# Changing a minibinder against a GNAT acetyltransferase

The target is an acetyltransferase (GNAT) domain-containing protein from Candidatus Kryptonia, possibly a single domain of it. Its site spans helices, strands and loops, mixing aromatic and aliphatic surfaces with many lysines and arginines.

Target sequence: MSKIYIKIADVDEFENFNLSSPQSNPFQSINWLKSYAEIFDFSINTILVKKGDETVAGLILPIKKKFSFKISTPLLFTYYSGILFKNFHREKPQKQITEINESIAKIHEYLSQTLHFFVLKLHHTILDTRQFKWLGYKIKPRHTFILNTESPERIWDGFSNSLKRKIKYAQEQGFEVKKSNTVDKLAEHQILSYERTGRKFFVNIEKLKLLLEKLVERNMLQVYHLIDKTGEIIASRGISIWGDKAYDIVAGTQNKEIDFASHFLVWKILEDLSNYGVKEFDFCGADIPSVSFFKMQFGGEIKVSFEVSYAKGFLKILTK

The starting binder, 64 residues long: MELSDEEIEKIIKRLEEIHEQLNLQMELFDLDAALDSDLSDEEKQEIYNIVGNIRDDLDFDDLF

Predicted complex (target, then binder):
Amino acid sequence: MSKIYIKIADVDEFENFNLSSPQSNPFQSINWLKSYAEIFDFSINTILVKKGDETVAGLILPIKKKFSFKISTPLLFTYYSGILFKNFHREKPQKQITEINESIAKIHEYLSQTLHFFVLKLHHTILDTRQFKWLGYKIKPRHTFILNTESPERIWDGFSNSLKRKIKYAQEQGFEVKKSNTVDKLAEHQILSYERTGRKFFVNIEKLKLLLEKLVERNMLQVYHLIDKTGEIIASRGISIWGDKAYDIVAGTQNKEIDFASHFLVWKILEDLSNYGVKEFDFCGADIPSVSFFKMQFGGEIKVSFEVSYAKGFLKILTK
Amino acid sequence: MELSDEEIEKIIKRLEEIHEQLNLQMELFDLDAALDSDLSDEEKQEIYNIVGNIRDDLDFDDLF
């Protein structure tokens, strides 16, 4: 008989599962999704995969609907949006693998009947994508650097010599780093940095400020400012802290880079996070070659995370 | 509303483009720091344009 089924969960039941999962992250928390739902038009959908009385997997996603067309794609600033699994709990690995693949198949049955298109950004601990391939998903590798932040001394010692020189030079320029509870400069800096690439940012500044304010209010975002010797805020960075892990999600500068200010800002953030008790820092993206080289200098480990996507008709494309 | 297979494919391609630009956004804020070489401001701007230029008309709310 069927041992495995989908349950539509309430938000508290889902969050309890999220907190227990080794894939747990802030981007799949209820507070993250609620912050966005107050500003953007979508519904929050939480499902659990049950096996008897056990919860073995969970998924939260934003669903947008226009007429009869339904989709789910990751939200702005969201690096992970995949399936959360129960920690390893079967006696033998083949039983665990089978349960994971059955869970993926059940989630697929539910989502493909509900959605025309969806994207899941799997956590970097999910490396077995065979079931997604067999079900006809597109699978794309994404890369990041993850840095051990257990001590400021270990962090510093792991920096490249070039990075150390740049940070020491920046320190001589009279820069100061401070935390903030306000988001105005962060929003302005994000838009300025994005628009220096020759493009208009996805949302207007008032919506961006409101979103960042909601994230700060819900303890989903910590803001840091870099202050120059004249007292001017010239760079800003937003970090999400989730348990003993931190995530680098939004940043920007008033002007183009000067005196390695951004290198100094990242170092002081890492030092502050380490002193707070954060043990791991995720740079949340290392696929642009020059950006990847910059992030590599901080001494982290490269990790792959798989993005999987599905639309009705993908199998038709693959076989033609 | 009934959409042809071709119209559905076009909509899905648009959504994939928007999603890819959201992924690029998560790295583009470090581009200034990443270009810390002796490039001129004009050369840096050209690299910015190449990296970001392909999707200058996209909006997060633009689903259709």

All structures and binding effects described here are computed, not measured.

Round 1. L35I/I47T makes the modelled interaction stronger and becomes the running best. Neither binder position had a steady contact before. Ile35, in a loop, only grazes target Ser290, while Thr47, in the second helix, rests against target Ile288 and hydrogen-bonds to the side chain and backbone of Ser290. The new hydroxyl plausibly helps, but neither change is tested alone.

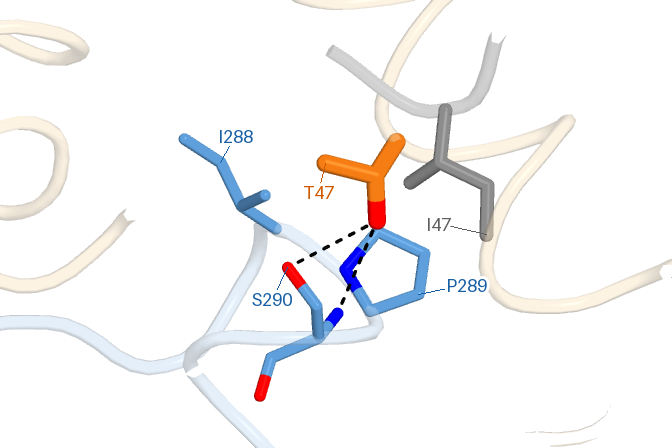
I47T near target Ile288, Pro289 and Ser290, with the old binder laid onto the new pose (old side chain gray, new orange, target residues blue). Each close-up shows one of several predicted models, with close polar atoms joined by dashes; some don't hold up in repeat predictions, and the text doesn't count them.

Round 2. With L31E/F60Y, the modelled interaction gets weaker, and the pair is dropped. In the binder's first helix, Leu31 brushed target Thr197, Ser290 and Val291, whereas Glu31 meets only Thr197. Tyr60, in the binder's tail, adds contacts with target Phe40 and Leu76. This round alone cannot assign the loss to either change.

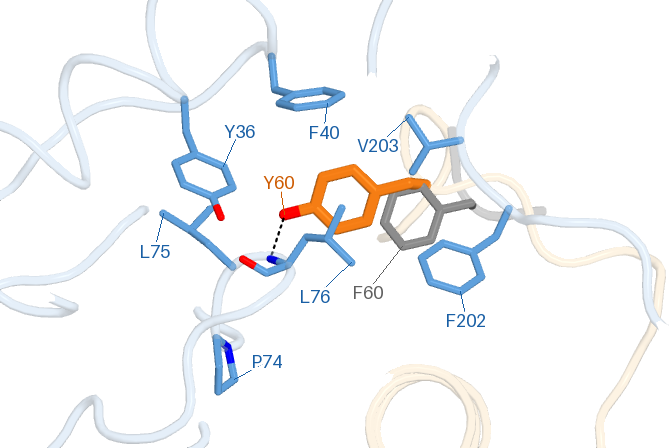
F60Y among target Phe40, Leu76, Phe202 and Val203.

Round 3. L63I leaves the modelled interaction about the same and is not kept. The binder's Leu63 lightly touched target Lys64, Ile71 and Thr73. Ile63 makes a backbone hydrogen bond to that lysine, a bond that needs no particular side chain.

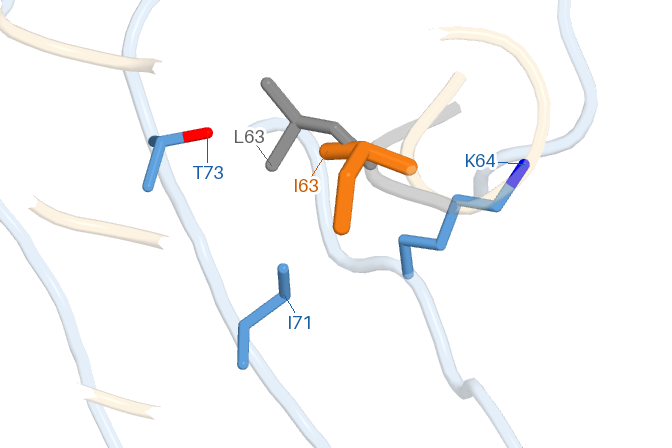
L63I beside target Lys64, Ile71 and Thr73.

Round 4. F60Y alone strengthens the modelled interaction and joins the running best. The binder's Phe60 lay against target Phe202 and Val203. Tyrosine keeps both, reaches target Phe40 and Leu76, and hydrogen-bonds to the backbones of Leu76 and, through its own backbone, Phe202. A ring with a polar tip seems to suit this oily patch, and L31E now looks like the liability in round 2.

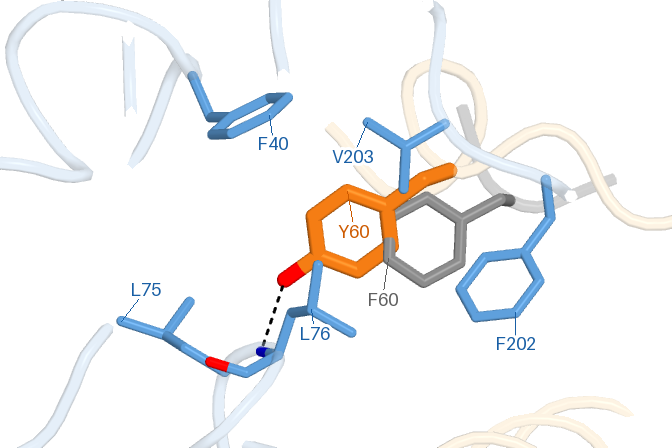
F60Y with target Phe40, Leu75, Leu76, Phe202 and Val203.

Round 5. K13E/L63I gives a weaker modelled interaction and is discarded. Binder position 13, in the first helix, has no steady contact before or after, and position 63 just skims target Lys64 either way. Since L63I was neutral earlier, suspicion falls on the charge reversal, though its contacts offer no explanation.

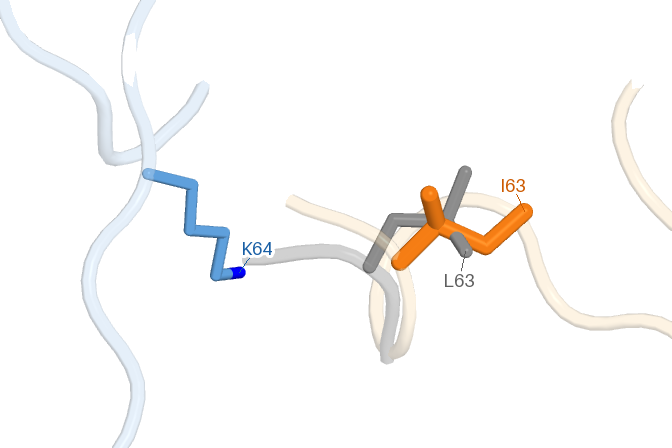
L63I next to target Lys64.

Round 6. M26F weakens the modelled interaction, so methionine stays. In the binder's first helix, Met26 nestled against target Phe77, Thr78 and Tyr79. The ring keeps these and adds target Ile249 and Cys284, but elsewhere binder Asp56 loses its salt bridge to target Arg199. A flexible chain may fit here better than a rigid ring, even one that touches more.

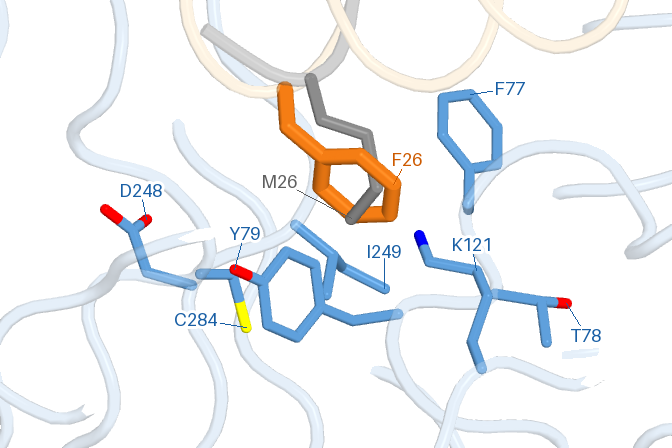
M26F amid target Phe77, Thr78, Tyr79, Ile249 and Cys284.

Round 7. After E27D/F29K, both in the first helix, the modelled interaction is weaker, and the running best stands. Like the glutamate before it, binder Asp27 hydrogen-bonds to the backbone of target Asp287 and Ile288. Binder Phe29 covered target Ile249, Val250 and Ala251. Lysine retains these contacts and forms a salt bridge with target Asp248, but sits near the positive Arg237 and Lys295. Repulsion, the lost ring or the shorter acid could each be responsible.

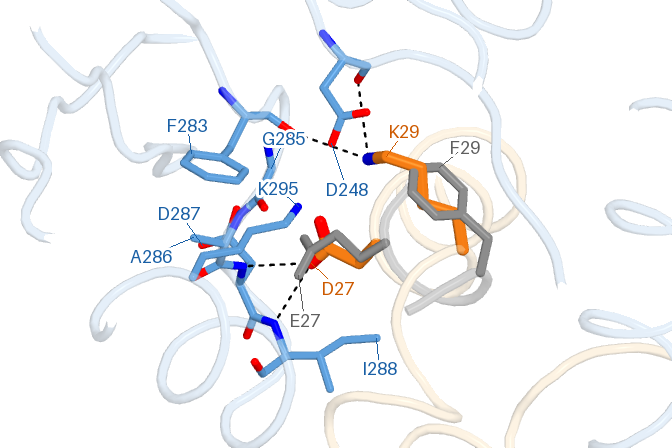
E27D/F29K with target Asp248, Phe283, Asp287, Ile288 and Lys295.

Round 8. L15H yields a stronger modelled interaction and is carried forward. In the binder's first helix, Leu15 touched target Ile71 and Phe117; histidine touches Ile71 and Thr73. Binder Leu3 also settles against target Lys66, Phe67 and Phe69, although binder Glu16 loses its salt bridge to target Lys138. The gain may reflect a polar ring suiting the threonine, or a better-seated amino terminus.

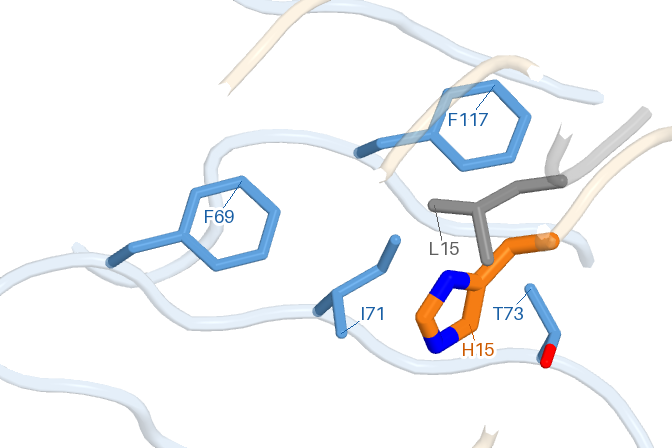
L15H near target Phe69, Ile71, Thr73 and Phe117.

Round 9. L39R makes little difference to the modelled interaction and is left out. In the loop between the binder's helices, Leu39 contacted target Ser290 and Phe293. Arginine keeps only Phe293, its long stem perhaps standing in for leucine.

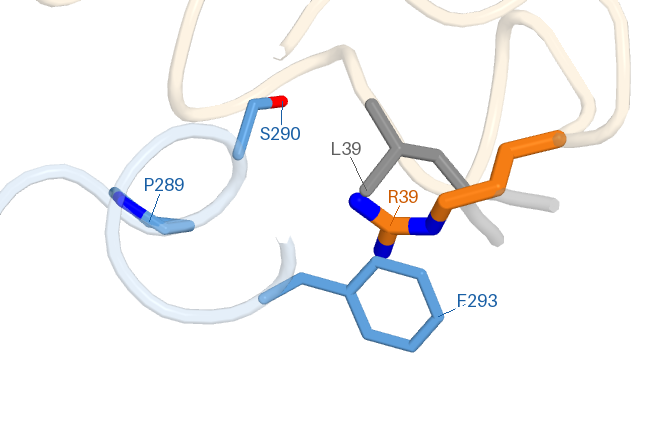
L39R beside target Pro289, Ser290 and Phe293.

Round 10. With E9D, the modelled interaction is essentially unchanged, and glutamate is retained. Glu9, early in the binder's first helix, leaned on target Leu315, while the shorter aspartate finds no lasting partner. That contact appears dispensable.

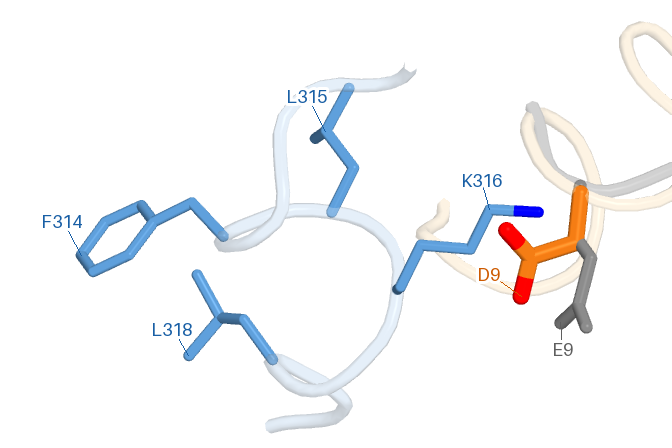
E9D with target Phe314, Leu315, Lys316 and Leu318.

Round 11. E27F/T47I makes the modelled interaction far weaker and is rejected. The binder can no longer be placed reliably, so its new contacts are unknown. Binder Glu27 and Thr47 both hydrogen-bonded to the target stretch from Asp287 to Ser290, and neither new side chain can do so. That loss is a likely cause, though each change's share is unclear.

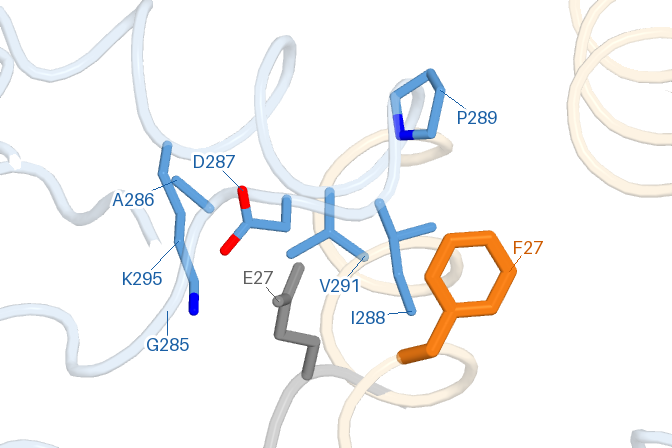
E27F laid onto the earlier design's pose, near target Gly285, Asp287, Ile288 and Val291.

Round 12. E27L produces a weaker modelled interaction and is not adopted. Leucine still lies against target Gly285, Asp287 and Ile288, but lacks the hydrogen bonds that binder Glu27 made to this loop's backbone. Those bonds seem to outweigh any repulsion between the glutamate and target Asp287.

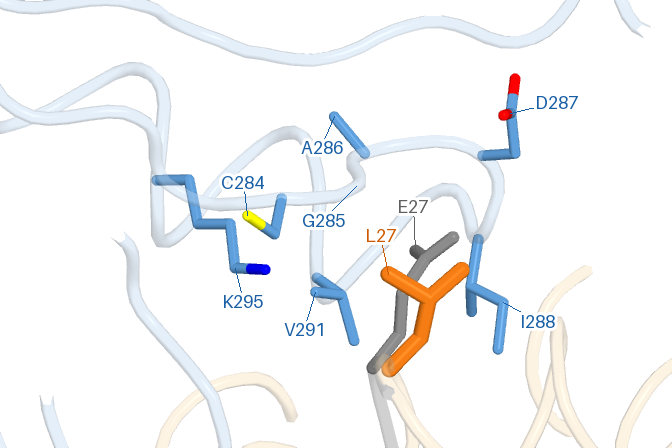
E27L beside target Gly285, Ala286, Asp287 and Ile288.

Round 13. Under V51E the modelled interaction weakens, so valine remains. In the binder's second helix, Val51 rested on target Thr197 and made a backbone hydrogen bond to target Arg199. Glutamate holds neither, which suggests that a compact nonpolar residue seats this helix better.

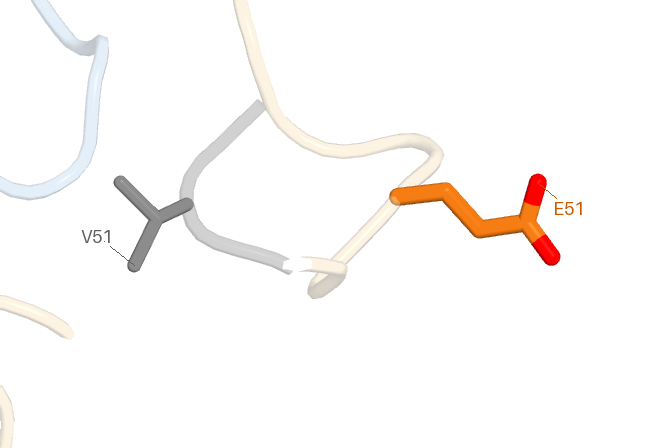
V51E, with the old binder laid onto the new pose and no target residue near enough to draw.

Round 14. L24A leaves the modelled interaction much weaker and is set aside. Leu24, in the binder's first helix, pressed against target Ile288, which alanine scarcely reaches. Distant contacts go too, including that of binder Glu2 with target Ser68, so this hydrophobic contact may steady the wider interface.

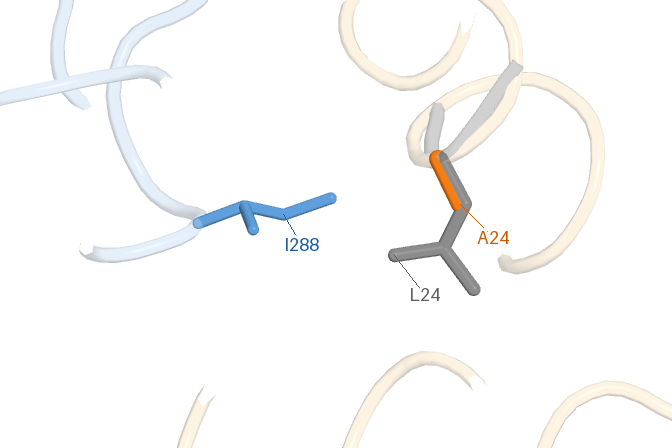
L24A next to target Ile288.

Round 15. D30L sharply weakens the modelled interaction and is not kept. In the binder's first helix, Asp30 formed a salt bridge with target Arg237 and touched target Val291 and Phe294. The leucine variant has no trustworthy modelled position, so blaming the lost charge pair is an inference.

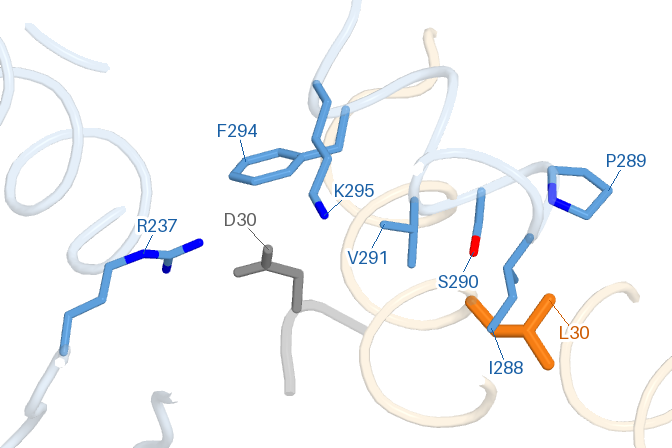
D30L laid onto the earlier design's pose, near target Arg237, Val291, Phe294 and Lys295.

The overall best design comes from round 8 and carries L15H/L35I/I47T/F60Y. Its interface is confidently predicted, and its modelled interaction is far stronger than that of the start.

Final sequence: MELSDEEIEKIIKRHEEIHEQLNLQMELFDLDAAIDSDLSDEEKQETYNIVGNIRDDLDYDDLF

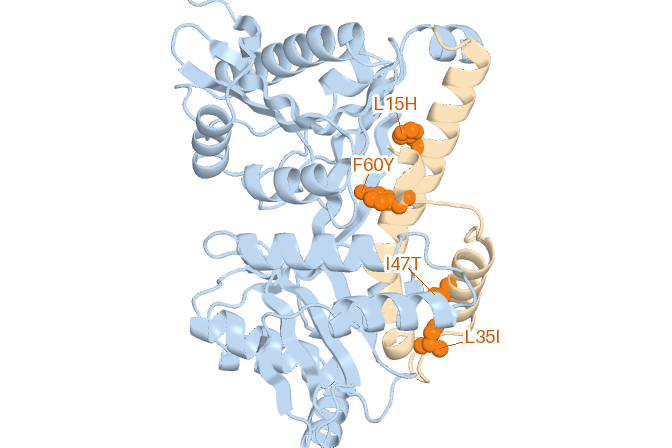
The whole final complex, with the target pale blue, the binder pale orange and side chains that differ from the start as orange spheres.

The predictions favor a binder that holds the target segment from Gly285 to Phe294 with both polar and nonpolar side chains. On the binder, that means Glu27 bonding to the loop backbone, a full-sized hydrophobic Leu24 against target Ile288, an acidic Asp30 paired with nearby target Arg237, and probably Thr47 offering a hydroxyl to target Ser290. Elsewhere on the binder they favor a flexible Met26, a compact Val51, and the polar rings of His15 and Tyr60. Binder positions 9, 39 and 63 tolerate the substitutions tried.

The predictions argue against nonpolar replacements for the binder's acids at 27 and 30, alanine at 24, phenylalanine at 26 and glutamate at 51. Less certainly, because they are tested only in pairs, they also disfavor lysine at 29 and glutamate at 13 or 31.